Student: The target is an HTH cro/C1-type domain-containing protein: MNHTELKALRRFFFLDIVDAANLIAGVSARTWQRYEKGTVTIHKDVVEKINKLKQERKEILKKLSAGEVVNINVTAERNEQELTKILISSVSAELIAKS

The starting minibinder is: MSLREEIKKEIEKAIEELEKEGLNPEDGDYVYIDSEQPPPFAIEVFIQSDEEILKKAKKKIKEVVKKYPNAELYVRPINYPEGPALNIHIRLLQ

Predicted structure:
């Protein structure tokens, strides 16, 4: 994953730089911007997390397209719950644009 | 020129004025502007500096946004270990 793909995926997930830095990587917005500028190598754990979010978003899209309910897993960590809420918003906007 | 680019240029002018008032990227202050944010926001402005500069930045950017009746300002203050910051979003209404 290169820095251009990271920026595109962050925007696709409806994340600003503050939320992406905090919820995905646990870093400051300045550190996250270094990832997106390509001046610092993107940490392996960040790449893995982005790939998991891509899959989660695909599953949310399938469920919402089928008229199913997407429930927030209340036993998940706070950051995971917030990310799922943001991904639902991103998918909902996509479905509205298609209608 | 798009409305996003017009507002971005006005914000850049406000940042230049702030540099005359003490905002100094060379001394560790930080500014980031992105005019290609996805919905619901169009523009993100991130500023890290001392509290007095952040207060001035908020005021100047608010003055810029007020010129555009279809623009709304959202401000989130953030406390990092290395100093305070503002994350500012500008939403464009249709």
């Amino acid at each position: 994953m290169n820095h251009t793909e990271l920026k595109a995926l962050r925007r696709f997930f409806f994340l600003d730089i503050v939320d992406a830095a905090n919820l995905i990587a646990g870093v400051s917005a300045r550190t996250w911007q270094r990832y997106e500028k390509g001046t610092v190598t993107i940490h392996k754990d960040v790449v893995e997390k982005i790939n998991k979010l891509k899959q989660e978003r695909k599953e949310i899209l399938k469920k919402l397209s089928a008229g199913e309910v997407v429930n927030i897993n209340v036993t998940a960590e706070r950051n995971e719950q917030e990310l799922t809420k943001i991904l639902i918003s991103s998918v909902s906007a996509e479905l509205i644009a298609k209608s | 020129m798009s409305l996003r680019e017009e507002i971005k240029k006005e914000i850049e002018k406000a940042i230049e004025e702030l540099e005359k008032e003490g905002l100094n990227p060379e001394d560790g202050d930080y500014v980031y502007i992105d005019s290609e944010q996805p919905p619901p926001f169009a523009i993100e402005v991130f500023i890290q500096s001392d509290e007095e500069i952040l207060k001035k930045a908020k005021k100047k950017i608010k003055e810029v946004v007020k010129k555009y009746p279809n623009a709304e300002l959202y401000v989130r203050p953030i406390n990092y270990p290395e100093g305070p910051a503002l994350n500012i979003h500008i939403r464009l209404l249709q």

Tutor: Nothing here is measured; all structures and effects on binding are a model's predictions.

Student: The first round changes the binder with Tyr30Lys, Glu44Phe and Phe46Tyr. Upgrade or downgrade?

Tutor: A predicted downgrade. Originally, these strand residues meet the target at Arg30 and Gln33 (from Tyr30), Ile17 (from Glu44), and Val18 and Ala29 (from Phe46). The variant cannot be placed reliably, and no single change can be blamed.

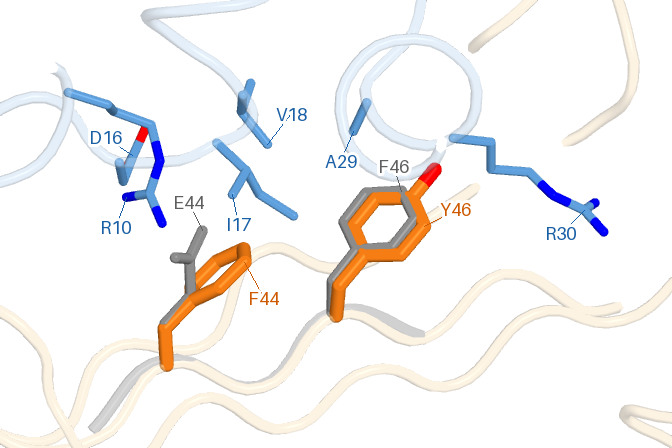
Glu44Phe and Phe46Tyr overlaid on the earlier pose, with old side chains gray, new ones orange, and target residues, including Ile17, Val18 and Ala29, blue. In every panel, a dashed line is a polar contact in that particular model; the text counts only contacts that most of the models share.

Student: Does Glu44Thr alone improve binding?

Tutor: No, predicted binding worsens, and the pose is uncertain. Binder Glu44 sits near the like-charged target Asp16 but hydrogen-bonds to the target's Ile17 backbone. Threonine removes the charge, yet may be too short for that bond.

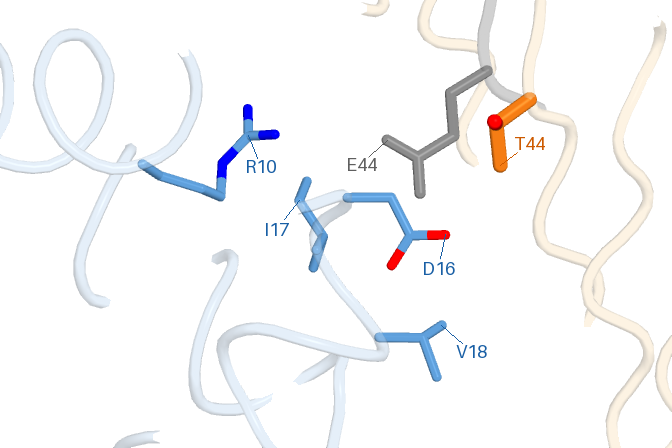
Glu44Thr beside target Asp16, Ile17 and Val18.

Student: Up, down or flat after Gly28Tyr, Tyr32Leu and Glu44Leu?

Tutor: Down, the model says, with no dependable placement. The binder's loop Gly28 bonds through its backbone to target Arg30, and its strand Tyr32 lies against target Ile17 and Gln33. Both contacts may suffer, and leucine at 44 has no polar tip.

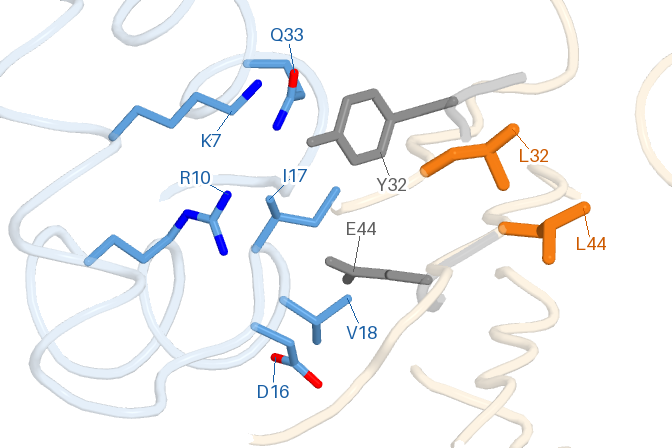
Glu44Leu and Tyr32Leu overlaid on the earlier pose, near target Asp16, Ile17 and Gln33.

Student: How does a variant with Gln37Arg, Glu44Lys and Tyr80His compare with the best design so far?

Tutor: It probably underperforms. Binder Gln37 hydrogen-bonds to target Arg10, and binder Tyr80 rests on target Ser28. An arginine facing Arg10 could be repelled, but with the pose unresolved, that is conjecture.

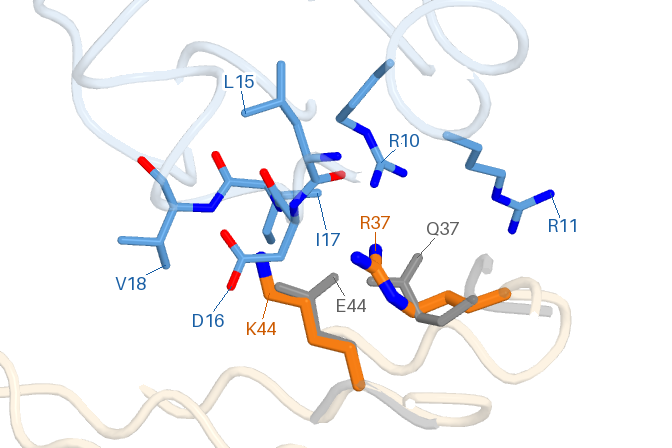
Glu44Lys and Gln37Arg overlaid on the earlier pose, near target Arg10, Arg11 and Asp16.

Student: Is combining Gly28Ala, Asp34His and Phe46Trp an upgrade?

Tutor: No, a computed downgrade, lacking a trustworthy pose. The binder's strand Asp34 forms salt bridges with target Arg10 and Arg11. Histidine gives up that negative charge, though added bulk at 28 or 46 could also hurt.

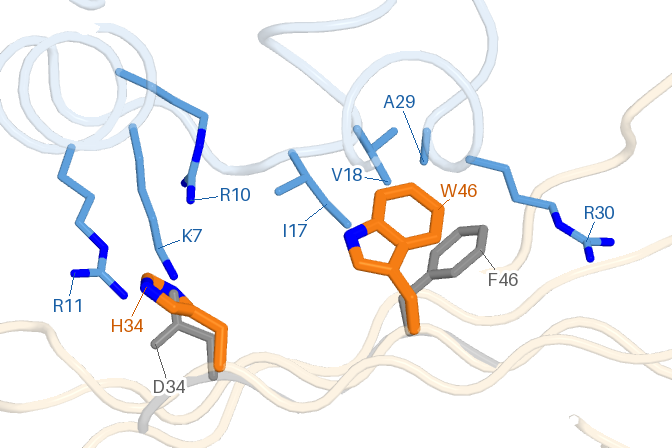
Phe46Trp and Asp34His overlaid on the earlier pose, near target Arg10, Arg11 and Val18.

Student: Is Tyr30Met an upgrade or a downgrade?

Tutor: A predicted upgrade, and it is carried forward. Methionine keeps tyrosine's contacts with target Arg30 and Gln33 and adds Ala29, perhaps because a flexible chain fits better than a ring. Binder Tyr32 gains a hydrogen bond to target Arg10, while binder Glu44 loses its packing against target Ile17.

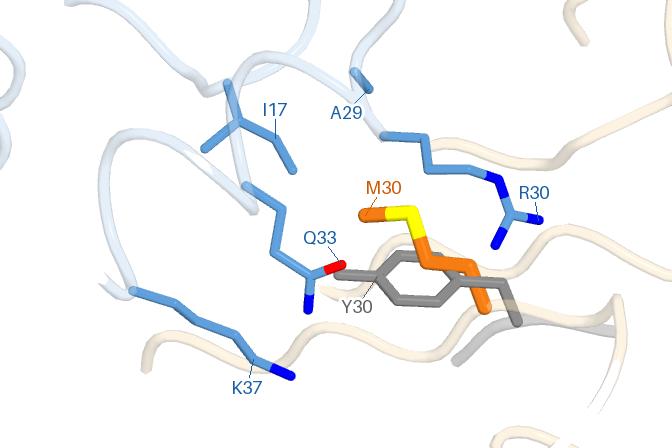
Tyr30Met beside target Ala29, Arg30 and Gln33.

Student: Does Glu82Asp improve binding?

Tutor: No, it is predicted to be roughly neutral, so Glu82 stays. This loop glutamate only grazes target Ser28. Aspartate makes a salt bridge with target Arg30, and binder Tyr80 bonds to the target's Ala29 backbone, but extra contacts bring no evident gain.

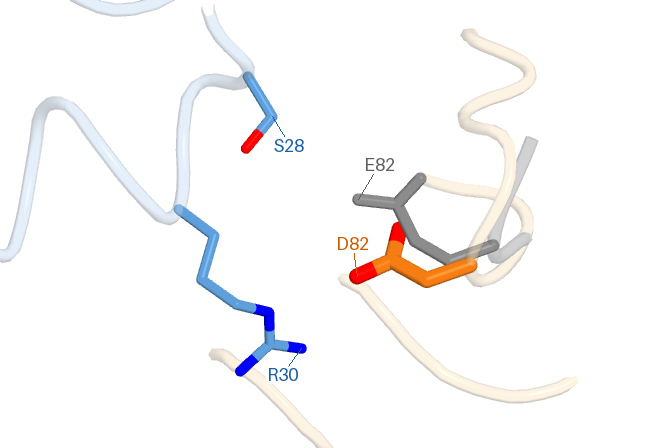
Glu82Asp beside target Ser28 and Arg30.

Student: Up, down or flat after Glu82Met?

Tutor: Sharply down in the prediction, with no reliable pose. Glutamate's faint contact with target Ser28 doesn't explain that. Since aspartate is tolerated, the loop may need charge or polarity here.

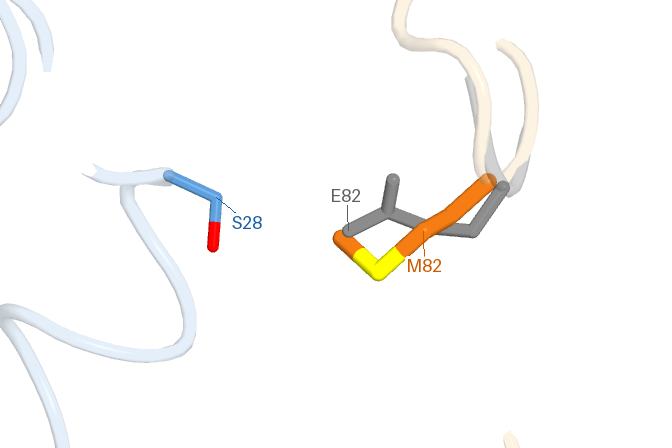
Glu82Met overlaid on the earlier pose, near target Ser28.

Student: How do Asp29Leu, Arg76Glu and Asn87Lys together compare with the best design so far?

Tutor: They probably underperform it badly, and the placement is uncertain. Binder Asp29 merely brushes target Arg30, but binder Arg76 pairs with target Asp16 and Asp19, and binder Asn87 also bonds to that Asp16. Reversing the charge at 76 plausibly causes repulsion, though this round doesn't isolate it.

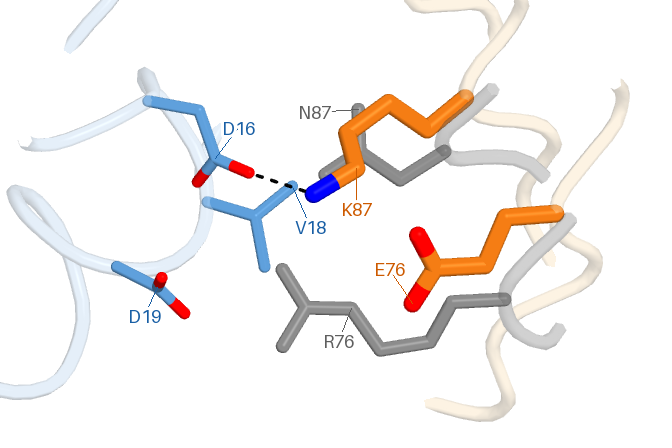
Asn87Lys and Arg76Glu beside target Asp16, Val18 and Asp19.

Student: Is Tyr32Phe an upgrade?

Tutor: No, a modelled downgrade. The ring still meets target Ile17 and Gln33, but without the hydroxyl, hydrogen bonds to target Arg10 and Glu36 disappear. Binder Met30, Gln37 and Phe46 lose contacts too, so the hydroxyl seems useful in this setting.

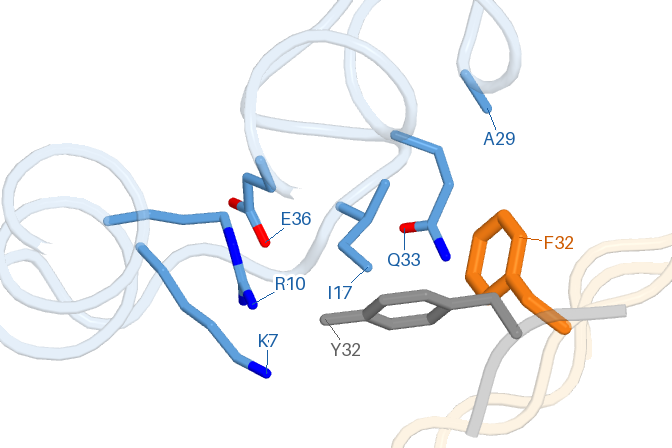
Tyr32Phe beside target Arg10, Ile17, Gln33 and Glu36.

Student: And the binder's own Glu36Asn: upgrade or downgrade?

Tutor: A downgrade, by prediction. This loop glutamate lies along target Arg11 and forms a salt bridge with it. Shorter, neutral asparagine hardly reaches it, and binder Gln37 loses its bond to target Arg10. Those losses likely account for the drop.

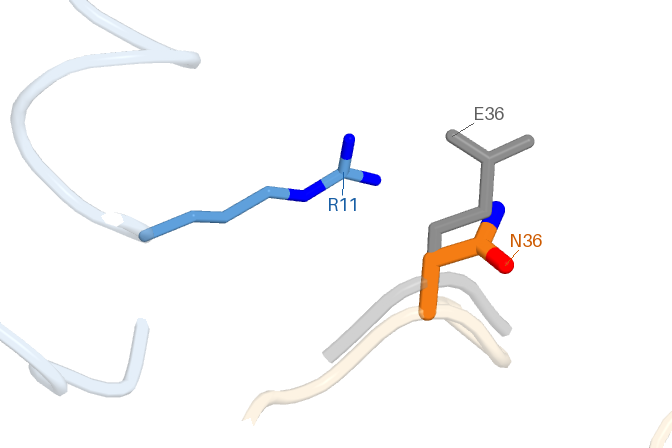
Glu36Asn beside target Arg11.

Student: Does Tyr32Asn improve binding?

Tutor: No, predicted binding is far worse, and no convincing pose emerges. Phenylalanine costs less, which suggests that the ring covering target Ile17 matters and a small polar group cannot replace it.

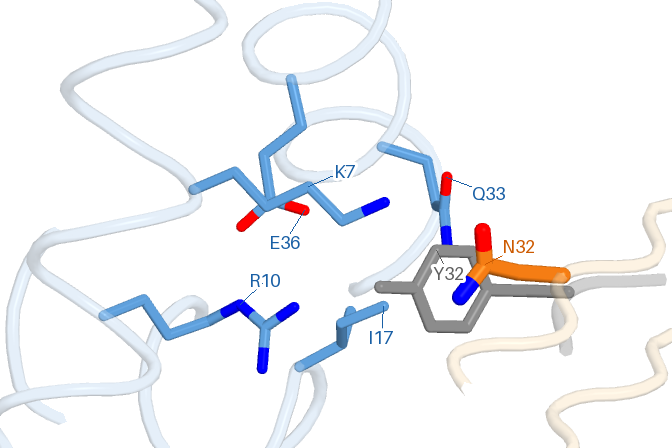
Tyr32Asn beside target Arg10, Ile17 and Gln33.

Student: Up, down or flat after Tyr32Phe, Glu44Gln and Gln48Met?

Tutor: Up, says the model, and all three are kept. Binder Phe32 retains the ring contacts. Binder Gln44 sits against target Asp16 without like charges meeting, though the bond to target Ile17 goes. Binder Met48 gives up glutamine's bond to target Arg30. Elsewhere, binder Glu82 bonds to target Ser28, while binder Asp34 and Gln37 let go of target Arg10. Relieved repulsion may outweigh the losses, but no change can be credited separately.

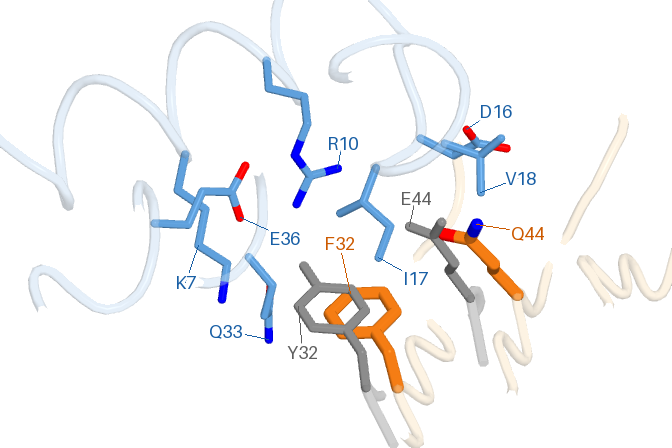
Tyr32Phe and Glu44Gln beside target Asp16, Ile17 and Gln33.

Student: How does Asp34Glu with Glu36Gln compare with the best design so far?

Tutor: It probably outperforms it, so both carry forward. Binder Asp34 pairs only with target Arg11 by now; the longer glutamate packs against it and reaches target Arg10 too. Binder position 36 keeps its backbone bond to Arg11. Binder Gln44 bonds to the target's Ile17 backbone, while binder Phe32 leaves target Gln33. Extra reach is a plausible cause, though the changes come together.

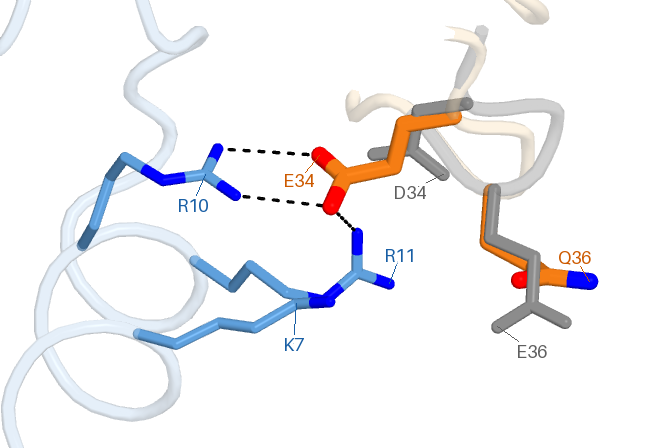
Asp34Glu and Glu36Gln beside target Lys7, Arg10 and Arg11.

Student: Is Phe32Ser with Met48Gln an upgrade?

Tutor: No, a large predicted downgrade. Glutamine restores the bond to target Arg30, but serine scarcely reaches target Ile17. Binder Gln44 loses its bond to that residue's backbone, and binder Glu34 sits near the like-charged target Glu36. Losing the ring is the likelier cause, echoing Tyr32Asn.

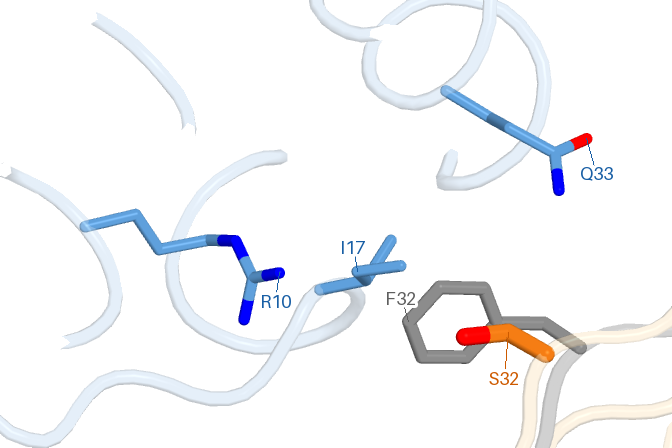
Phe32Ser beside target Arg10, Ile17 and Gln33.

Student: Is Phe46Val an upgrade or a downgrade?

Tutor: A computed upgrade, and it is kept. Phenylalanine presses on target Ile17, Val18 and Ala29, whereas valine only skims them. However, binder Val31 gains a backbone bond to target Gln33, and binder Tyr80 settles against target Ala29. A smaller residue that suits strands may let its neighbours seat better.

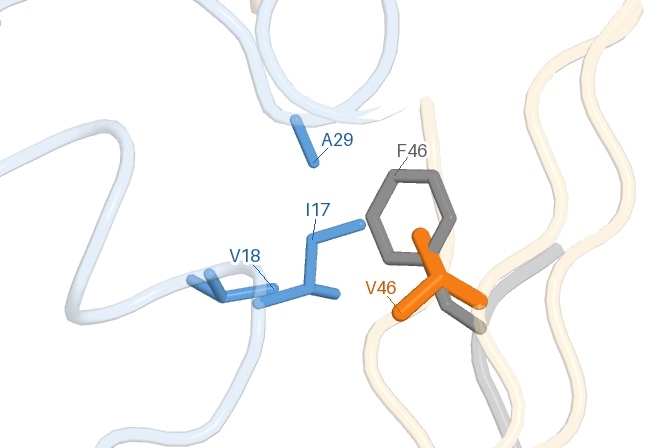
Phe46Val beside target Ile17, Val18 and Ala29.

Student: Which design is best overall?

Tutor: The one carrying Tyr30Met, Tyr32Phe, Asp34Glu, Glu36Gln, Glu44Gln, Phe46Val and Gln48Met. It is predicted to be far better than the start, with a confidently modelled interface: MSLREEIKKEIEKAIEELEKEGLNPEDGDMVFIESQQPPPFAIQVVIMSDEEILKKAKKKIKEVVKKYPNAELYVRPINYPEGPALNIHIRLLQ

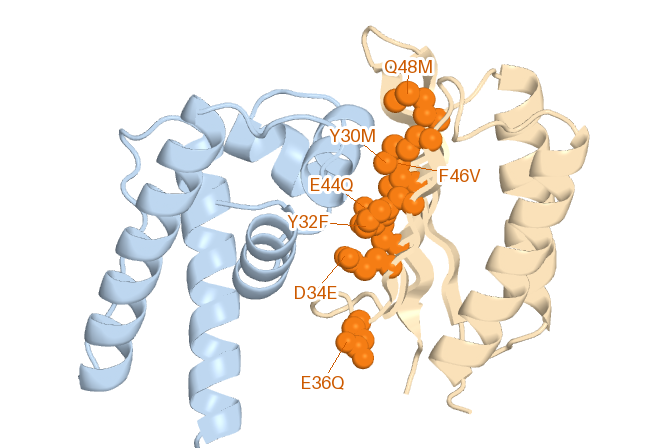
The final complex, with the target pale blue, the binder pale orange and side chains that differ from the start as orange spheres.

Student: What does this target want from a binder?

Tutor: The predictions favor a binder strand with flexible methionine at 30 against target Ala29, Arg30 and Gln33, an aromatic ring at 32 over target Ile17, and an acid at 34 that reaches target Arg10 and Arg11. On the next strand, they favor modest bulk at 46 and apparently a neutral, polar glutamine at 44, beside target Asp16. Glu34, Gln36, Gln44 and Met48 have support only in combinations, as does choosing phenylalanine over tyrosine at 32.

Around these, binder Ile78 and Asn87 cover target Val18, binder His89 bonds to target Asp16, binder Pro38 meets target Phe14, and binder Tyr80 lies on target Ser28 and Ala29.

The predictions argue against small polar residues at binder position 32, threonine at 44, asparagine at 36, methionine in place of the acid at 82 and, less certainly, charge reversal at 76.